# Editing a nanobody against a bacterial carrier domain

The surface that this nanobody covered was a largely helical patch on a bacterial carrier domain-containing protein. It combined two phenylalanines, a proline and an alanine with several acidic side chains and a loop arginine, offering both nonpolar surface and partners for hydrogen bonds. No experiment lies behind what follows: all structures and all verdicts on binding were computed.

Target sequence: MSNSVQTQTSTQEELEQWVLTTCRDLGLTVETAADDFFEAGGTSLTAIRLIAQAEETYGEDALTPDDLFARSAVRDIAASILQNDRD

Starting nanobody (VHH): QVQLVESGGGLVQAGGSLRLSCAASGYTFSIYSMGWYRQAPGKERELVAGIVTFSGSIYYADSVKGRFTISRDNAKNTVYLQMNSLKPEDTAVYYCAAIADDGNIKKYWGQGTQVTVSS

Folding the sequences together gives this model.
């Protein structure tokens, strides 16, 4: 159970939900995967916190500043984590 | 106040090319990234391409990889989108966007430029 859950809980849809939940916990007003981190109230501080939480949850370099600033919609942040977790 | 000015849209036949440009001005501290989004009628706005100014990292949507190229003129805070092998499905309003610091980090949008690809 734990091995298959660890390797298969990181689908795009699951990561989108994680990003939404995490952003809301940081105080952002996000509702859907189409919403944008910076338009929803993201700041330098919340960006640093999001990156740190992604690394704590999914490993070192799970989300980088480059990823976040280049593709800041929730679905794109999730895609970055998915791509980086595979590596 | 950050301002983004797009140009280069228009009508083109399928298989043709267009080049969009977007110039940024009015920022106080820095531009962190610039990119292009598009919105077709009845669809959500989607990222097409982005470039991170502090690293040079470039990102493309899967639907445009190999056909579109984003580039930046370092001296002028201007980004370009070279669009080759255009398809009717590329028809949309194209928006320039930038993440910039003008006292706080915010995302800024241009007014949009129409690209229409006829079959």
């Amino acid at each position: 159970m734990s091995n298959s859950v660890q390797t298969q809980t990181s689908t795009q849809e699951e990561l989108e939900q994680w990003v939404l939940t995490t952003c809301r916990d940081l105080g952002l007003t996000v509702e859907t995967a189409a919403d944008d981190f910076f338009e929803a109230g993201g700041t330098s501080l919340t960006a640093i916190r999001l990156i740190a939480q992604a690394e704590e949850t999914y490993g070192e370099d799970a989300l980088t500043p480059d990823d976040l600033f280049a593709r800041s919609a929730v679905r794109d942040i999730a895609a970055s984590i998915l791509q980086n977790d595979r590596d | 106040q950050v301002q983004l000015v797009e140009s280069g849209g228009g009508l083109v036949q399928a298989g043709g090319s267009l080049r969009l440009s977007c110039a940024a001005s009015g920022y106080t501290f820095s531009i962190y990234s610039m990119g292009w989004y598009r919105q077709a009628p009845g669809k959500e706005r989607e990222l097409v391409a982005g470039i991170v100014t502090f690293s040079g990292s470039i990102y493309y949507a899967d639907s445009v990889k190999g056909r579109f190229t984003i580039s930046r003129d370092n001296a002028k805070n201007t980004v370009y989108l070279q669009m080759n092998s255009l398809k009717p499905e590329d028809t949309a309003v194209y928006y320039c966007a930038a993440i910039a610091d003008d006292g706080n980090i915010k995302k800024y949008w241009g007014q949009g430029t129409q690209v229409t690809v006829s079959s």

Residues are numbered sequentially along each chain, rather than by an antibody scheme. At the start, the binder's CDR1 met target F69, CDR2 lay along target P65, D66, F69, A70 and R71, and CDR3 reached a region that included target D36, F38 and E39. Every edit was made to the binder, and each design was built on and compared with the template, meaning the best design up to that point.

## Design 1: Y32L/S33N/I105V

In CDR1, Y32 and S33 both rested against target F69, and S33 also hydrogen-bonded to its backbone. I105 in CDR3 touched target F38, S44 and F69. With all three replaced, the design ranked worse. L32 kept its contact and N33 the hydrogen bond, but N33 no longer packed against F69, and V105 reached only F38. Binder V52 traded target D66 for F69. Thinner packing may explain the decline, though no single edit could be blamed.

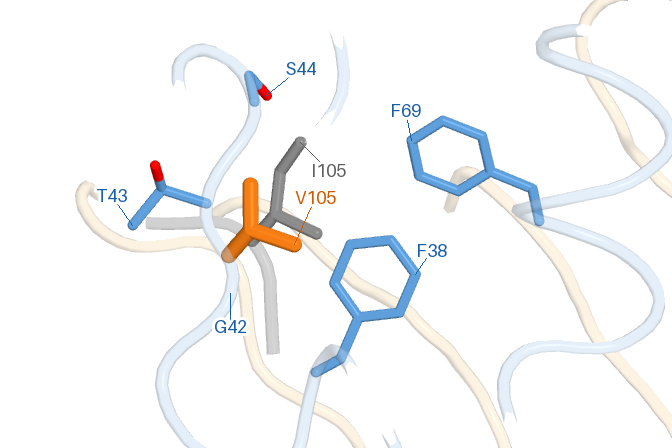
I105V near target F38, S44 and F69, with the old side chain in gray, the new one in orange and target residues in blue. These views use one predicted model apiece and draw its polar contacts as dashes; some don't hold up in repeat predictions, and the text doesn't count them.

## Design 2: Y32H/F54I/K107G

Y32 lay against target F69, and F54 in CDR2 against P65 and F69. K107 in CDR3 touched target D36 and E39, forming a salt bridge with D36 and a hydrogen bond to S72. This combination ranked far worse, and no reliable binding mode emerged. Altering aromatic packing while removing a charged anchor was plausibly too much at once.

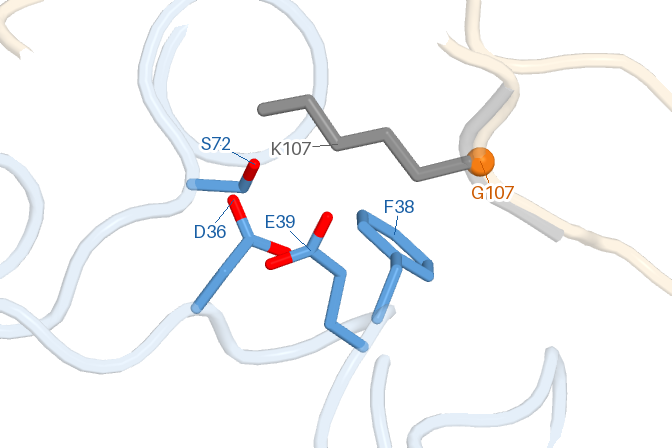
K107G, laid onto the template's pose, with target D36, E39 and S72.

## Design 3: Y59W

Y59 in CDR2 packed against target R71. Tryptophan ranked better, and this design became the template. W59 touched the same arginine, while binder S57 lost its hydrogen bond to target D66. The broader indole ring probably offered more surface to the arginine's long chain and flat, charged tip.

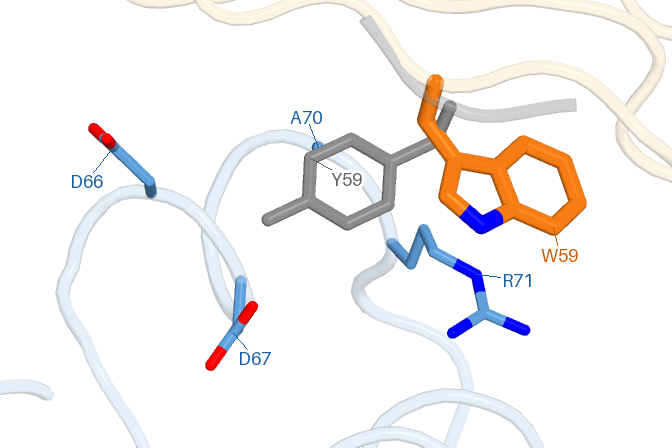
Y59W beside target A70 and R71.

## Design 4: S33L/V52P/K107R

S33 hydrogen-bonded to the backbone of target F69, V52 in CDR2 touched target D66, F69 and A70, and K107 paired with target D36. Together, the edits were expected to hurt badly, and the complex could not be modelled with confidence. Leucine has no hydroxyl and proline restricts the backbone, so either was a plausible cause. Arginine at least preserved the positive charge.

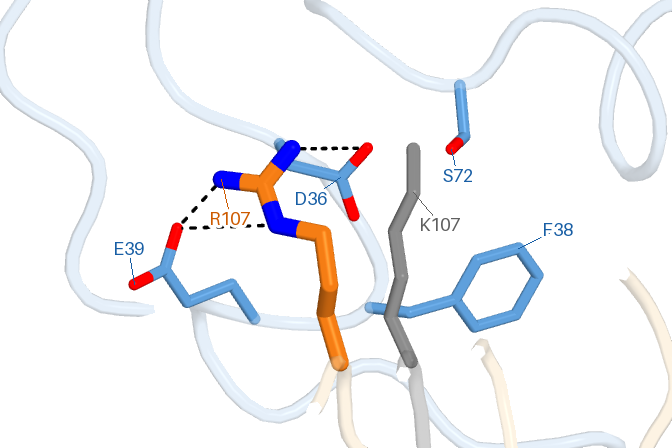
K107R with target D36, E39 and S72.

## Design 5: S57Y

In the template, S57 of CDR2 simply packed against target D66. The tyrosine design ranked better and took over as the template, carrying W59 with it. Y57 kept the contact with D66 and extended to target A70. Its ring likely covered a stretch of helix that serine was too short to reach.

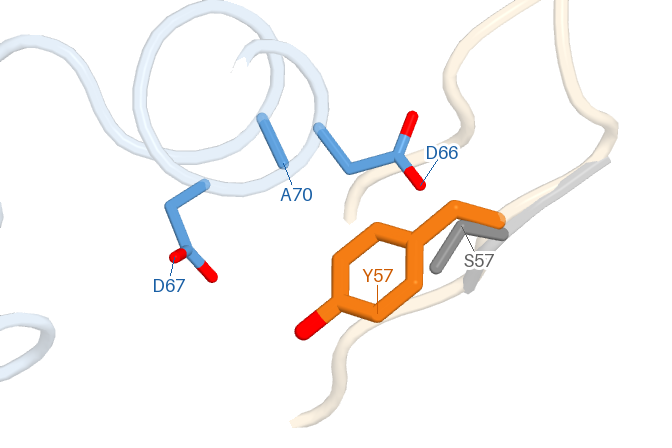
S57Y alongside target D66, D67 and A70.

## Design 6: S55R

S55 in CDR2 made a hydrogen bond to target D66. Arginine here ranked far worse. R55 packed against D66 and formed a salt bridge with it, but the neighbouring binder residue F54 lost both target P65 and F69. The long side chain may have displaced the loop, costing more in nonpolar packing than the charge pair returned.

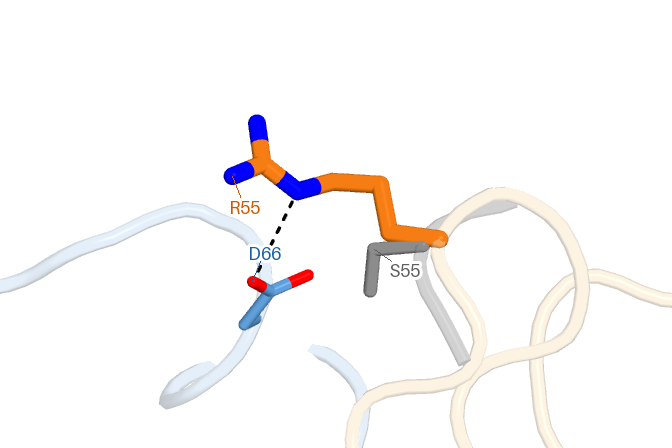
S55R next to target D66.

## Design 7: Y57S/W59Y/I99T

Y57 covered target D66 and A70, W59 lay against target R71, and I99 in CDR3 touched target F38 and F69. The result ranked far below the template. S57 hydrogen-bonded to D66, and Y59 spread over target D66, D67, A70 and R71, hydrogen-bonding to D67. However, T99 kept only F38, binder V52 and F54 both lost F69, and F54 also left target P65. The polar gains apparently could not replace that packing. Because two favorable edits were also undone, the cost of I99T remained unknown.

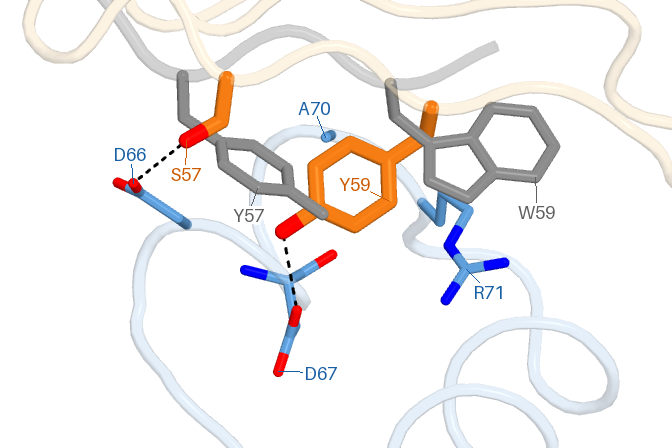
W59Y and Y57S with target D66, D67, A70 and R71.

## Design 8: Y32L/V52I/I105R

Y32 touched target F69, V52 sat against target D66, F69 and A70, and I105 met target F38 and S44. These edits ranked far worse and left the binder's placement uncertain. A long, charged side chain beside F38 may have fitted poorly, or the extra bulk at 52 may have crowded the helix, but the effects could not be separated.

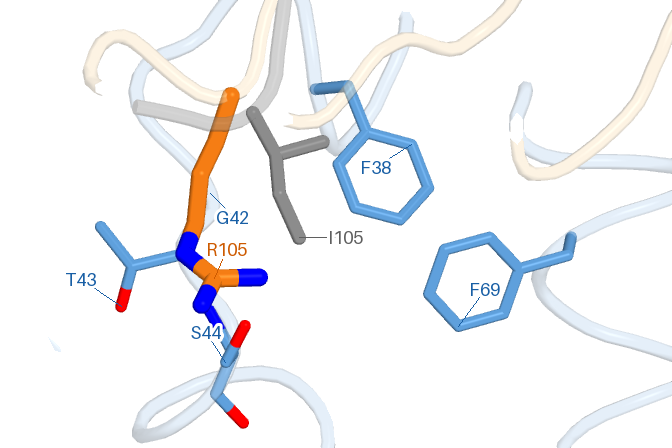
I105R, laid onto the template's pose, near target F38, S44 and F69.

## Design 9: S55G

This edit removed the side chain through which S55 hydrogen-bonded to target D66. It was expected to hurt substantially. G55 had no lasting contact with the target, and binder F54 again came away from target P65 and F69. Since both a longer and a smaller residue had this effect, serine's short hydrogen bond probably helped hold F54 in position.

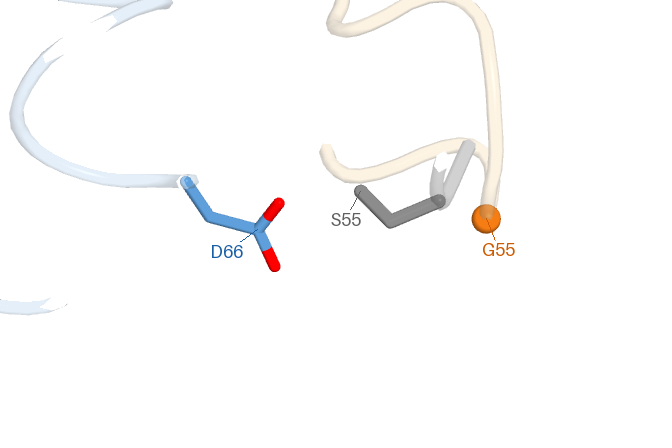
S55G next to target D66.

## Design 10: I105L

I105 packed against target F38 and S44. Its isomer leucine ranked about the same, so the template kept isoleucine. L105 retained F38 and exchanged S44 for target T43 and F69. The site seemed to accept either shape of a similarly sized nonpolar side chain.

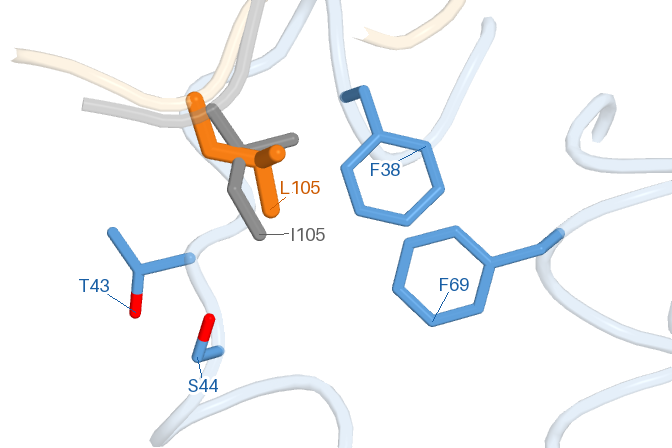
I105L among target F38, T43, S44 and F69.

## Design 11: Y57L

The ring of Y57 spanned target D66 and A70. With leucine in its place, the design ranked worse. L57 touched D66 but missed A70, just as serine had. Nonpolar character alone therefore seemed insufficient, and tyrosine's reach or flat shape probably mattered.

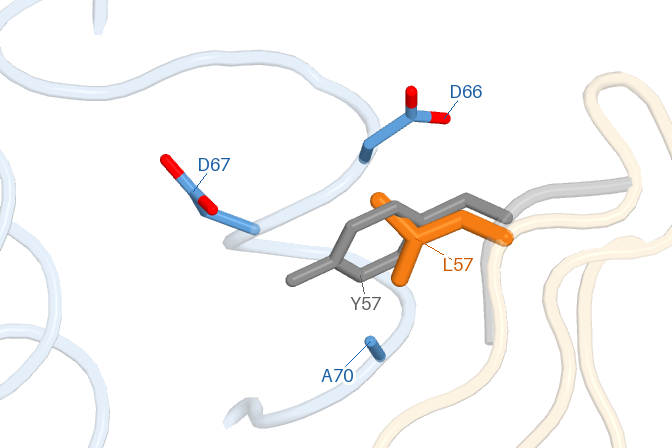
Y57L alongside target D66, D67 and A70.

## Design 12: S33D

S33 packed against target F69 and hydrogen-bonded to its backbone. Aspartate was expected to hurt severely, and no dependable pose was found. A charged carboxylate cannot donate a hydrogen bond as a hydroxyl can, and it is costly to bury against a phenylalanine on an already acidic surface. Either could account for the result.

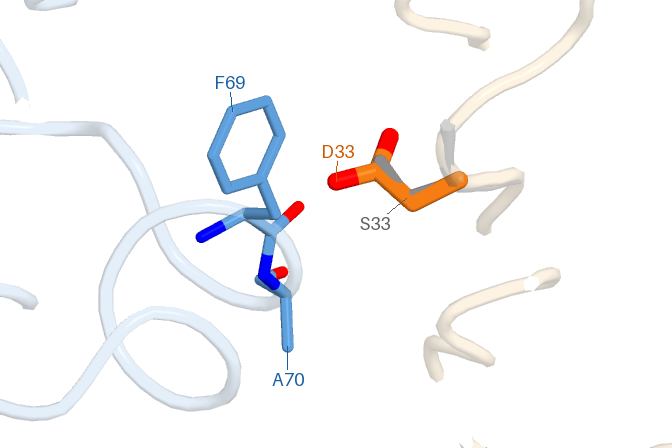
S33D, laid onto the template's pose, with target F69 and A70.

## Design 13: Y32L/G50S/T53F

Y32 rested on target F69, whereas G50 and T53 in CDR2 had no consistent contact with the target. The design ranked better, and all three edits entered the template. L32 still touched F69, and F53 stayed clear of the target. S50 packed against target A70 and hydrogen-bonded to its backbone. Filling the space beside A70 was a plausible benefit, although the other edits could have contributed, perhaps by shaping the loops.

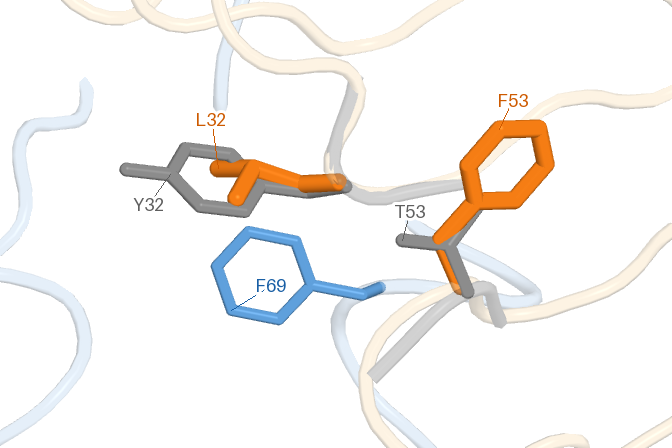
Y32L and T53F, shown with target F69.

## Design 14: V52I/Y57S/W59Y

V52 touched target D66, F69 and A70, Y57 shared D66 and A70, and W59 met target R71. Changing the three together ranked far worse. I52 kept valine's partners, S57 hydrogen-bonded to D66 but lost A70, and Y59 added a hydrogen bond to R71. As in design 7, new hydrogen bonds did not appear to compensate for giving up the larger side chains at 57 and 59. The role of V52I stayed unresolved.

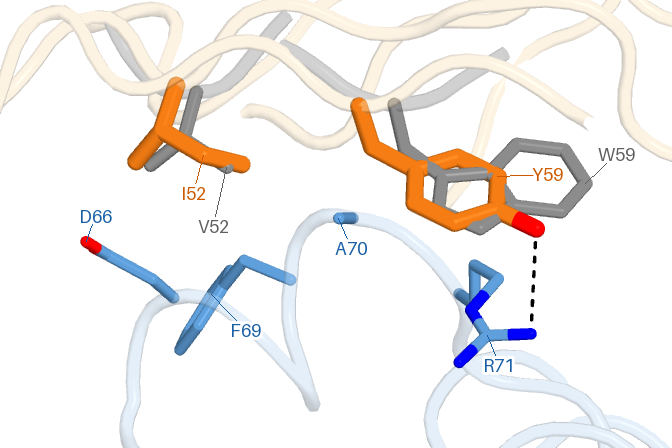
V52I and W59Y with target D66, F69, A70 and R71.

## Design 15: W59E

Here W59, which lay against target R71, was exchanged for a residue opposite in charge to the arginine. Glutamate ranked worse. E59 still packed against R71, but no salt bridge appeared. A broad ring seemed more useful at this position than a complementary charge.

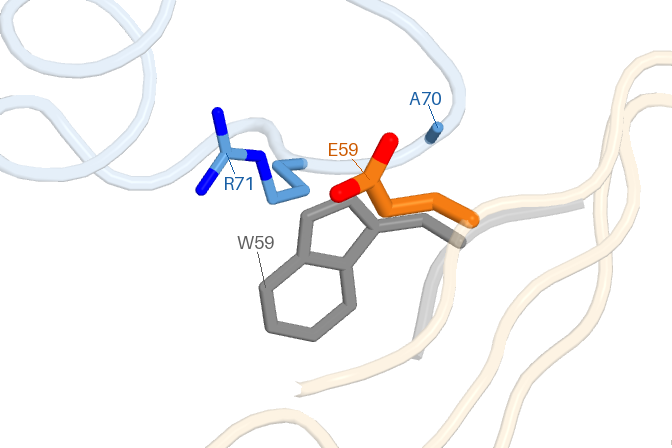
W59E beside target A70 and R71.

## Design 16: S50A

S50 touched target A70 and hydrogen-bonded to its backbone. Alanine left the ranking essentially unchanged, and serine stayed in the template. A50 preserved the packing without the hydrogen bond. This suggested that the hydroxyl added little, and that any benefit at this position came from a small side chain occupying the space.

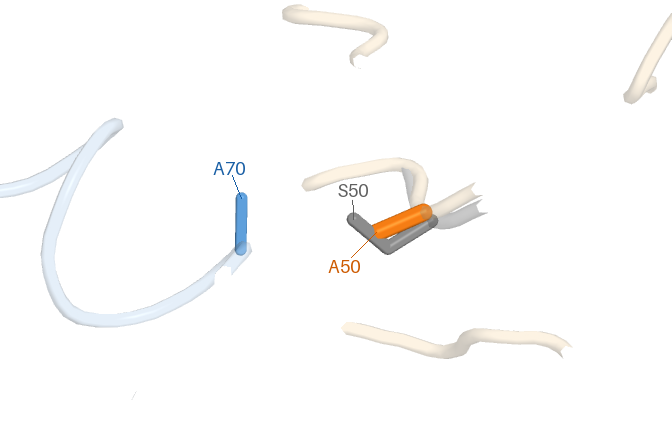
S50A against target A70.

## Design 17: W59Q

W59, the binder's aromatic contact with target R71, was replaced by a neutral polar residue. The edit was expected to hurt. Q59 still touched R71, while binder K107 lost its packing against target D36, a distant change with no obvious explanation. With tyrosine, glutamate and glutamine each ranking below tryptophan, the size of the indole surface was the likeliest common factor.

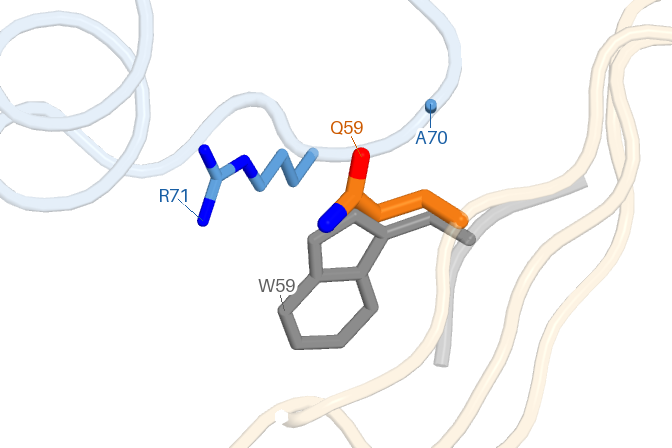
W59Q beside target A70 and R71.

## Design 18: S50G/Y57T/K107R

S50 and Y57 both touched target A70, Y57 also lay against target D66, and K107 engaged target D36, E39 and S72. This design ranked far worse. R107 reproduced the lysine's interactions and T57 hydrogen-bonded to D66, but neither G50 nor T57 reached A70. Uncovering that alanine was the most visible loss and a likely cause, though no edit was isolated.

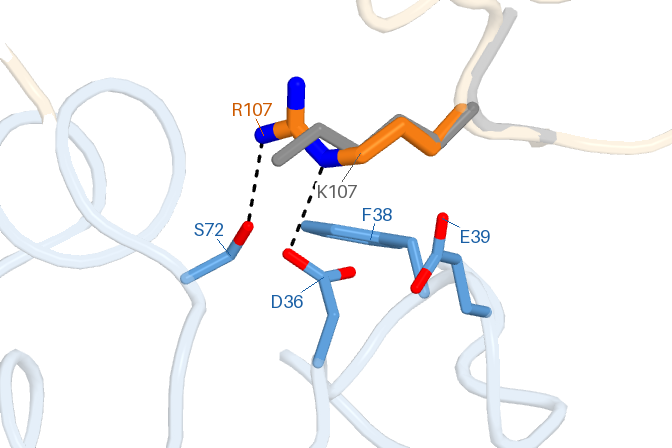
K107R with target D36, E39 and S72.

## The resulting nanobody

Design 13 was the best overall, carrying Y32L/G50S/T53F/S57Y/Y59W. It ranked far better than the starting nanobody, and its interface was predicted with confidence.

Final sequence: QVQLVESGGGLVQAGGSLRLSCAASGYTFSILSMGWYRQAPGKERELVASIVFFSGYIWYADSVKGRFTISRDNAKNTVYLQMNSLKPEDTAVYYCAAIADDGNIKKYWGQGTQVTVSS

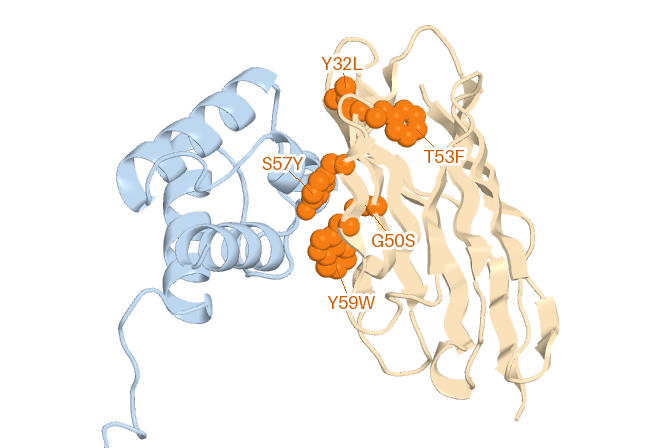
The whole final complex, with the target in pale blue, the binder in pale orange and the side chains that differ from the start as orange spheres.

## What this target wants from a binder

The predictions favored close packing around target F69 and A70. Binder L32, S33, V52, F54 and I99 surrounded F69, while I99 and either isoleucine or leucine at 105 covered target F38. Beside A70, serine and alanine served equally well at 50. The clearest gains came from large aromatics in CDR2: tyrosine at 57, spanning target D66 and A70, and tryptophan at 59, against target R71.

Small polar residues were favored at two places, with binder S33 bonding to the backbone of target F69 and S55 to target D66. Binder K107 paired with target D36, and in the framework W109 hydrogen-bonded to target E39 and L47 touched R71. None of these last three was edited alone, so their individual value remained unknown.

The predictions argued against aspartate at 33, arginine or glycine at 55, and smaller side chains at 57 or 59. Above all, they disfavored gaining a salt bridge or hydrogen bond at the expense of packing on target P65, F69 and A70.